User: What chemical problem does this site on the SUI1 domain-containing protein from Pyramidobacter pose?

Advisor: It combines exposed strand backbone and nonpolar patches with flexible, charged side chains. A binder must fit that mixed surface while compensating for the water it displaces from polar groups. There are no binding measurements here; structures and outcomes alike are computed.

User: The target is: MGLSREPARLSAKEPSRADAEPARDHALETAPLRLFLERKGRSGKNVTRLAGLPSGERSSRLVKELKQNLGCGAAIEEEDVFFQGDQRARLSKLLKDLGARNVKIV

The starting minibinder, 63 residues long, is: RLRFVFEPGDNAEELFDLFWPFLEEYEPVGPGLIEELRRAMQEDPRAGARRMEEVIARARAAA

The two are predicted to dock like this:
């Protein structure tokens, strides 16, 4: 009998971790992320370009997290994100740690 | 438009170091503008970042 009054809506972890962020986790997991090393300016300074991020606030929050972990400057233009220096290896690892599965260094 | 990611705790040197390569691509920058931008970043990093974004945008539109 379904008499458990504790209609455990509380235990109804329906918004469980499994369901909490399906779109966010799925979008990052499948995003075709590409990391490019670019040299900019007359001095040829290294800048790492990350392409392929989904649009939206979730990616904006991700960029802030990546920037904080790298401890370097970052900028956004349209759908590209730029990081100071050659951050390809560190970004590849960070993105994979956060759930990305389609990350390539180009 | 290029837009710098500014977070509380960011320092001016990090932003300036990222900004410089983007500007150099479009126009040579004289020592007066360099010093002006550096000072602006040191005095108010948020306002300085907006100033640098405007400078880059203007340079790109002229290119």
């Amino acid at each position: 009998m379904g008499l458990s009054r504790e209609p455990a809506r509380l235990s109804a972890k329906e918004p469980s971790r499994a369901d909490a962020e399906p779109a966010r986790d799925h979008a990052l997991e499948t995003a075709p992320l590409r990391l490019f090393l670019e040299r900019k300016g007359r001095s040829g300074k290294n800048v790492t370009r990350l392409a392929g991020l989904p649009s939206g606030e979730r990616s904006s929050r991700l960029v802030k997290e990546l920037k904080q972990n790298l401890g370097c400057g970052a900028a956004i233009e349209e759908e590209d994100v730029f990081f100071q220096g050659d951050q390809r290896a560190r970004l590849s690892k960070l993105l994979k740690d956060l759930g990305a599965r389609n990350v390539k260094i180009v | 438009r290029l837009r710098f990611v500014f977070e509380p705790g960011d320092n001016a040197e990090e932003l300036f170091d990222l900004f410089w390569p983007f500007l150099e691509e479009y126009e040579p920058v004289g020592p007066g503008l360099i010093e002006e931008l550096r000072r602006a970043m040191q005095e108010d990093p948020r306002a300085g970042a907006r100033r640098m974004e405007e400078v880059i945008a203007r340079a790109r539109a002229a290119a």

Would p.Leu18Val make it a stronger or weaker binder?

Advisor: Weaker, by prediction. Leu18, in the binder's first helix, lies against target Gly73, Ala74, Ala75 and Gln84. Valine keeps only Gly73 and Ala74, probably because it is too short to span the patch.

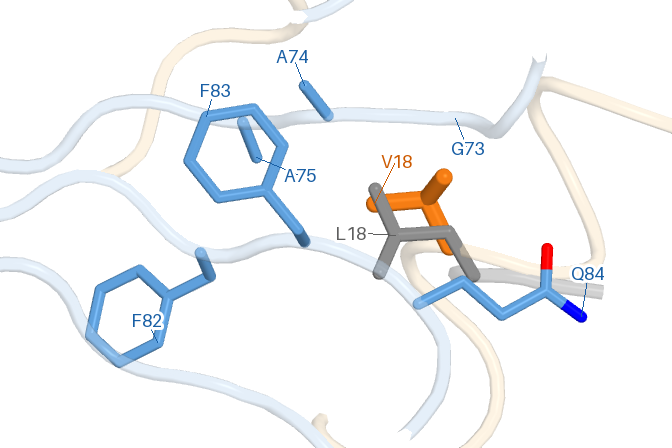
Binder p.Leu18Val near target Gly73, Ala74, Ala75 and Gln84, with the old side chain gray, the new one orange and target residues blue. In every panel, a dashed line is a polar contact in that particular model; the description keeps to bonds found in a majority of the models.

User: Does p.Pro28Gly strengthen or weaken the complex?

Advisor: It weakens the modelled complex. The binder's loop proline rests against target Arg42, while the glycine variant cannot be placed reliably. Losing the ring may both remove that contact and loosen the loop.

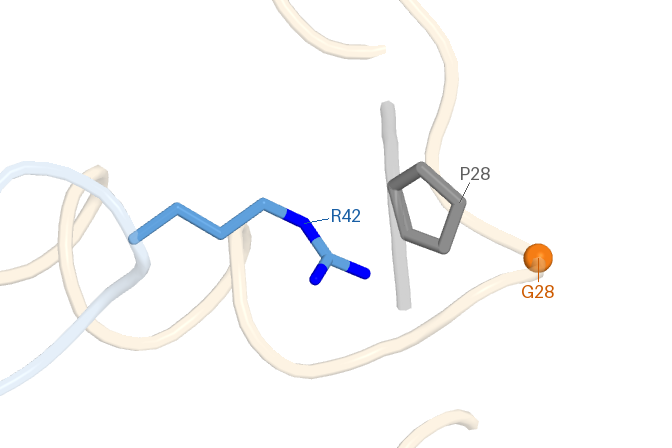
Binder p.Pro28Gly, overlaid on the earlier pose, near target Arg42.

User: How would p.Phe4Ala change engagement with the target?

Advisor: Predicted engagement is about unchanged. Phe4, on the binder's strand, contacts target Ala75; alanine only grazes Ala74 and Ala75. The ring seems to contribute little, but the starting design remains the baseline.

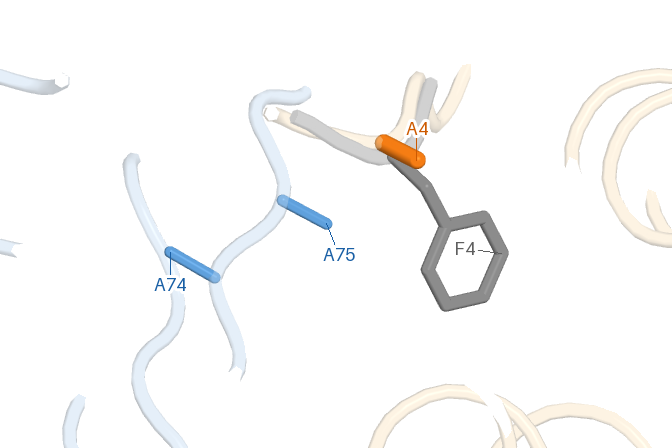
Binder p.Phe4Ala near target Ala74 and Ala75.

User: Is p.Pro21Ala worse at binding than the baseline?

Advisor: No, it is predicted to be better, and joins the baseline. Pro21, in the binder's first helix, touches target Lys40 and Lys45 and makes a backbone hydrogen bond with Gly41. Alanine keeps only Lys45, so contacts don't explain the gain. Restoring the backbone NH that proline lacks may steady the helix.

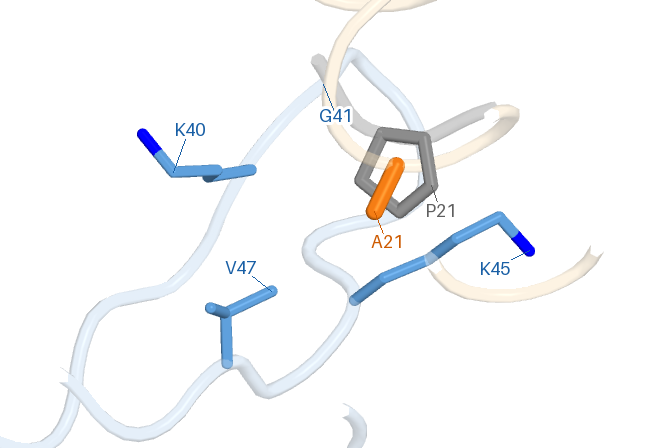
Binder p.Pro21Ala near target Lys40, Gly41 and Lys45.

User: How does p.Leu2Ser fare against the new baseline?

Advisor: Far worse in the prediction. Leu2, just before the binder's strand, lies against target Ala75 and Glu77. With serine, no dependable binding arrangement emerges, suggesting that leucine's nonpolar bulk helps seat this end.

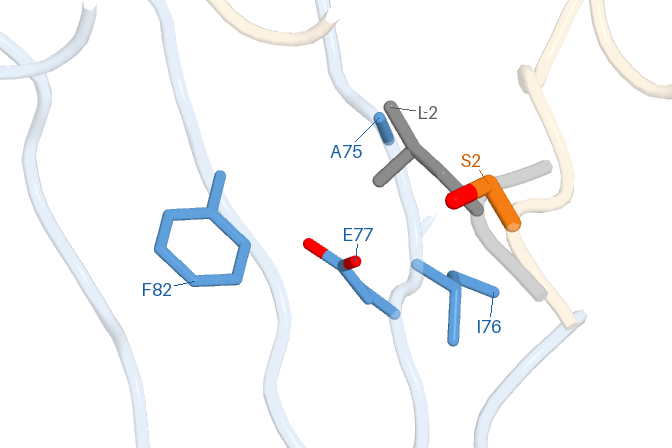
Binder p.Leu2Ser near target Ala75 and Glu77.

User: Does p.Leu18Asp hurt binding?

Advisor: Yes, it hurts predicted binding. Aspartate hydrogen-bonds to the target's Gly73 backbone and still touches Gln84, but gives up leucine's contacts with Val47, Ala74 and Ala75. Binder Glu7 also loses its salt bridge to target Lys64. The new bond apparently cannot repay placing a charge beside a nonpolar patch.

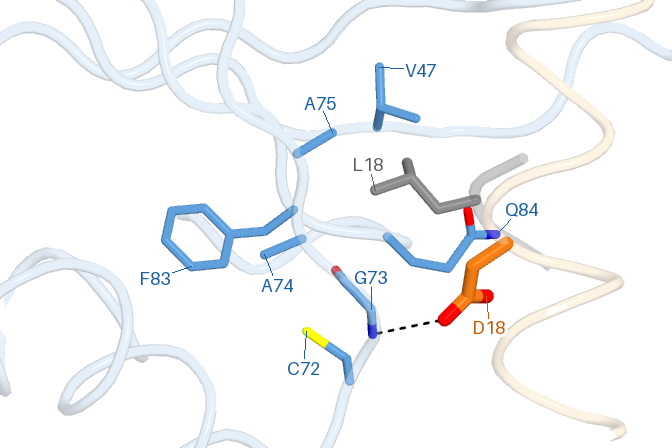
Binder p.Leu18Asp near target Val47, Gly73, Ala75 and Gln84.

User: Would p.Phe22Trp give a stronger or weaker binder?

Advisor: A weaker one, the model suggests. Phe22, in the binder's first helix, meets target Lys40 and Phe82. Tryptophan keeps both, adds Ala75 and hydrogen-bonds to Glu77. However, binder Leu2 loses target Ala75 and binder Leu18 loses target Val47, so the larger ring may crowd its neighbours.

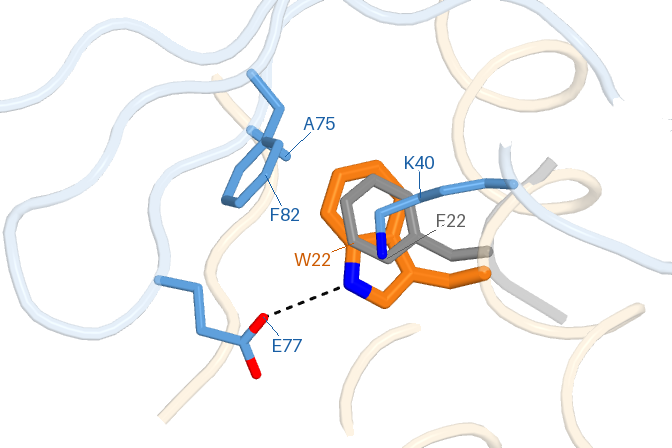
Binder p.Phe22Trp near target Lys40, Ala75, Glu77 and Phe82.

User: Does p.Leu2Lys strengthen or weaken the complex?

Advisor: It greatly weakens the predicted complex. Leucine's contacts with target Ala75 and Glu77 give way to an uncertain placement. Lysine could in principle pair with Glu77, but charge seems a poor substitute for leucine's packing.

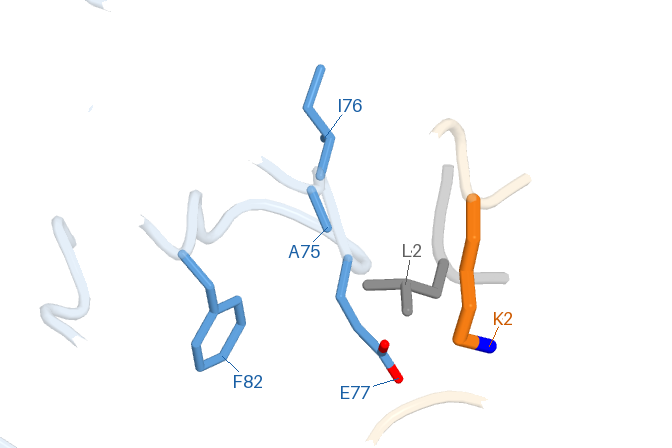
Binder p.Leu2Lys near target Ala75 and Glu77.

User: What would p.Glu24His do to engagement?

Advisor: It leaves computed engagement much the same, so the baseline stands. Glu24, in the binder's first helix, touches target Gly41 and Arg42 and hydrogen-bonds to Ser43. Histidine keeps only Gly41. Those polar interactions may be worth little because water competes for them.

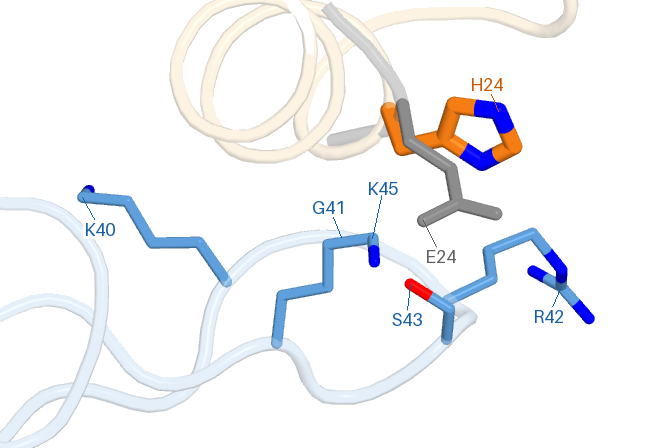
Binder p.Glu24His near target Gly41, Arg42 and Ser43.

User: Is p.Leu15Thr worse at binding than the baseline?

Advisor: No, it is predicted to be better, and is carried forward. Leu15, in the binder's first helix, only brushes target Gly73 and Ala74. Threonine sits against Gly73 and hydrogen-bonds to its backbone, plausibly satisfying a polar group that leucine cannot. Binder Glu7 also switches its salt bridge from target Lys64 to Lys67, so the gain may not be purely local.

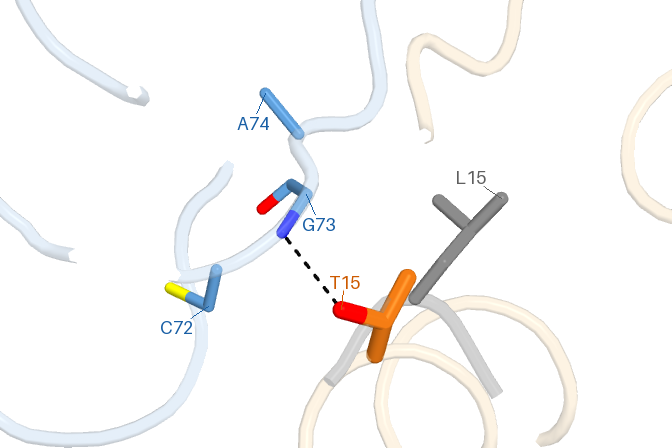
Binder p.Leu15Thr near target Gly73 and Ala74.

User: And how does p.Trp20Tyr fare?

Advisor: It fares better in the model and also joins the baseline. Neither residue at this position in the binder's first helix keeps in contact with the target, so the interface offers no explanation. An effect on the binder's own fold is possible.

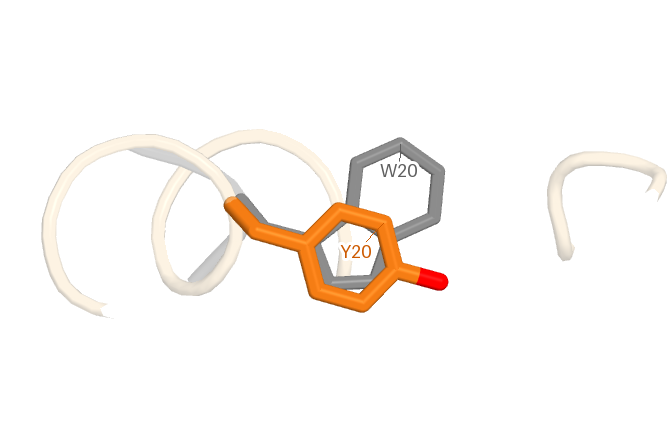
Binder p.Trp20Tyr, with no target residue close enough to draw.

User: Does p.Phe22His hurt binding?

Advisor: Yes, according to the prediction. Phenylalanine now touches target Lys40, Ala75 and Phe82. Histidine loses Ala75, and binder Glu7 and Asp10 lose contact with target Lys67. A smaller, more polar ring probably covers this patch less well.

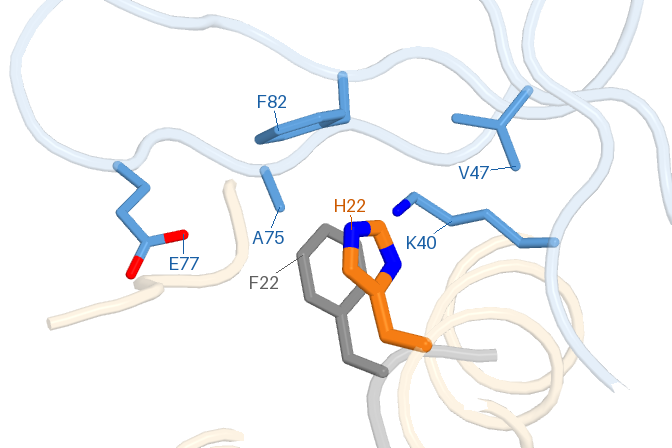
Binder p.Phe22His near target Lys40, Ala75 and Phe82.

User: Would p.Phe22Gln bind more strongly or weakly than the baseline?

Advisor: Much more weakly, as modelled. Glutamine only skims target Lys40, Val47 and Phe82, and the same Lys67 contacts disappear. Together with tryptophan and histidine, this suggests a need for a nonpolar ring of phenylalanine's size.

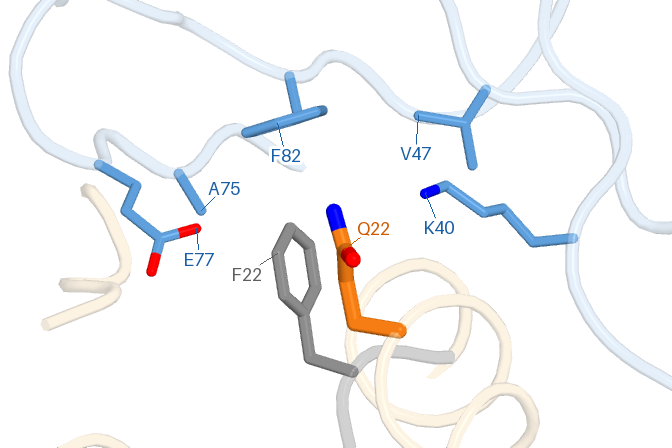
Binder p.Phe22Gln near target Lys40, Val47 and Phe82.

User: Does p.Leu2Phe strengthen or weaken the complex?

Advisor: It is expected to weaken it. Both residues touch target Glu77. Binder Arg1 gains a backbone hydrogen bond with target Glu78, while binder Glu24 loses its bond to the target's Ser43 backbone. These shifts don't clearly explain the loss, but leucine's shape seems to matter as well as its hydrophobicity.

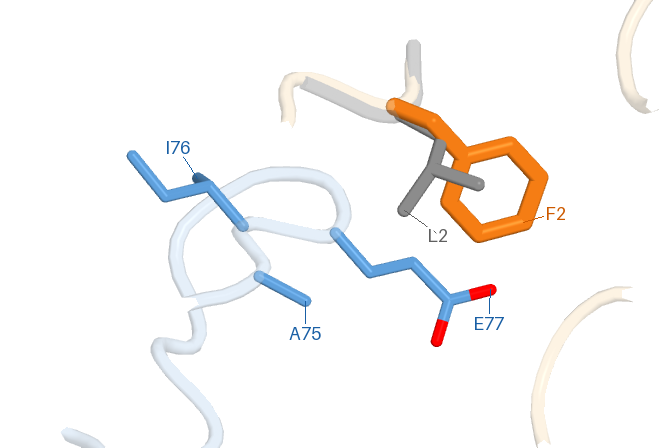
Binder p.Leu2Phe near target Ala75, Ile76 and Glu77.

User: How would p.Asp17Asn affect engagement?

Advisor: Hardly at all, by prediction, and it is not kept. Asp17, in the binder's first helix, forms a salt bridge with target Lys45. Neutral asparagine touches target Gln84 instead, suggesting that this charge pair is dispensable.

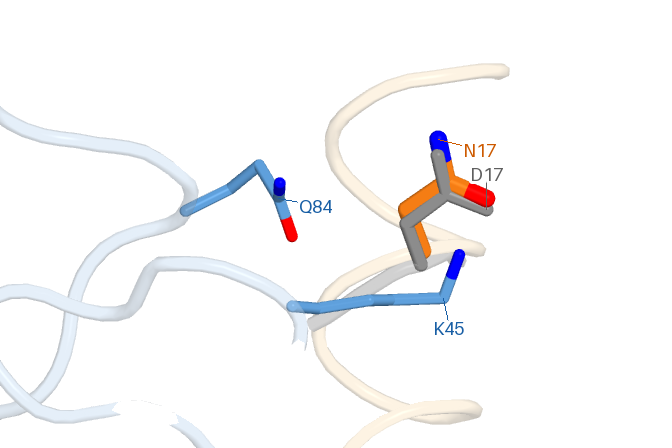
Binder p.Asp17Asn near target Lys45 and Gln84.

User: Does p.Gly9Ser bind worse than the baseline?

Advisor: Yes, worse in the model. Gly9, in the loop after the binder's strand, just grazes target Gly71, and serine makes no lasting contact. That difference explains little; the loop may need a backbone conformation that glycine adopts more easily.

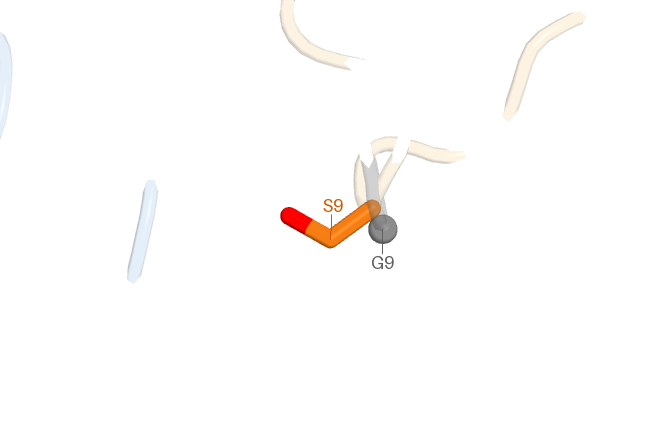
Binder p.Gly9Ser, with no target residue close enough to draw.

User: How does p.Leu18Glu compare with the baseline?

Advisor: It is predicted to fare far worse. Leucine now contacts target Val47, Ala74, Ala75, Phe82, Phe83 and Gln84. Glutamate keeps only Gln84, moving toward Cys72 and Gly73 and hydrogen-bonding to the Gly73 backbone. As with aspartate, the charge appears to avoid the nonpolar patch, leaving it uncovered.

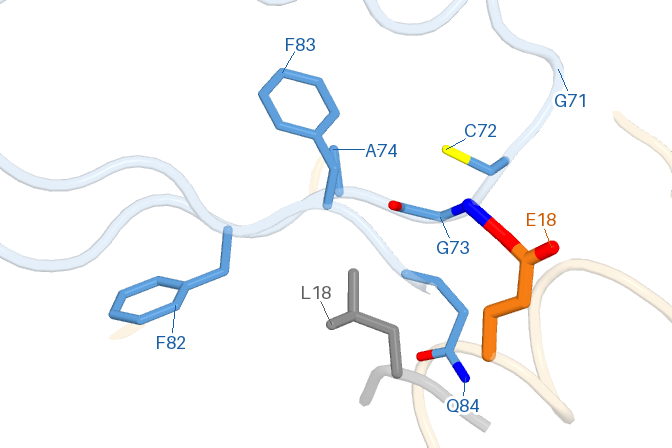
Binder p.Leu18Glu near target Cys72, Gly73, Phe82 and Gln84.

User: Does p.Leu18Pro hurt binding?

Advisor: Yes, predicted binding suffers severely. Of leucine's target contacts, proline retains only Gln84, and binder Glu7 and Asp10 let go of target Lys67. Proline lacks leucine's reach and probably distorts the helix too.

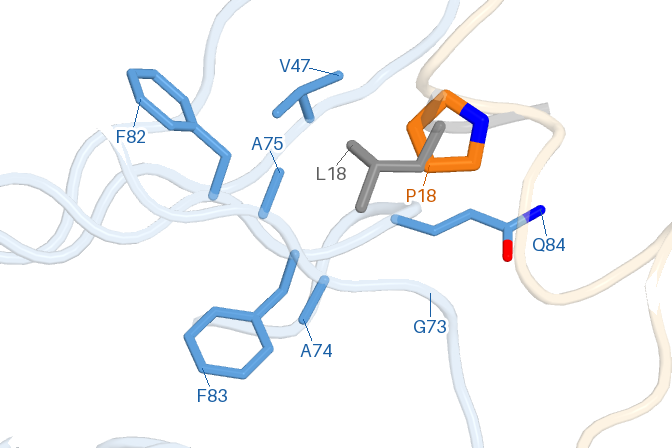
Binder p.Leu18Pro near target Val47, Ala75, Phe82 and Gln84.

User: Which design comes out best overall?

Advisor: The one carrying p.Leu15Thr/p.Trp20Tyr/p.Pro21Ala, each gained in its own step. It is predicted to bind far better than the start, with a confidently modelled interface.

Its sequence is: RLRFVFEPGDNAEETFDLFYAFLEEYEPVGPGLIEELRRAMQEDPRAGARRMEEVIARARAAA

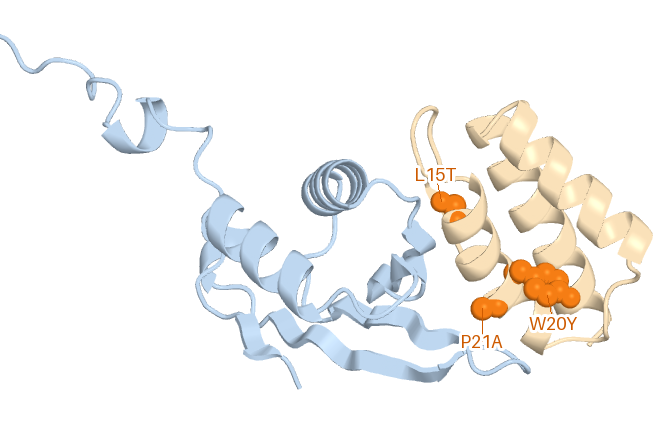
The final complex, with the target pale blue, the binder pale orange and the side chains changed from the start as orange spheres.

User: So what does this target want from a binder?

Advisor: The predictions favor well-fitted nonpolar side chains on the target's sheet: binder Leu18 over Val47, Ala74, Ala75 and Phe82, Phe22 against Lys40, Ala75 and Phe82, and Leu2 beside Glu77. Every replacement tried at these positions lowers predicted binding, including larger aromatics at 2 and 22.

Alongside them, binder Arg3 and Val5 pair through their backbones with target Ile76 and Ala74, and a small hydroxyl-bearing residue at binder position 15 suits the target's Gly73 backbone. The model also prefers Ala21 and Tyr20 in the binder's helix and Gly9 and Pro28 in its loops, possibly for their effects on shape. Binder Phe4, Asp17 and Glu24 each tolerate the substitution tried.

Above all, the predictions argue against charge at binder positions 2 and 18, proline at 18 or 21, and trading close nonpolar packing for an extra hydrogen bond.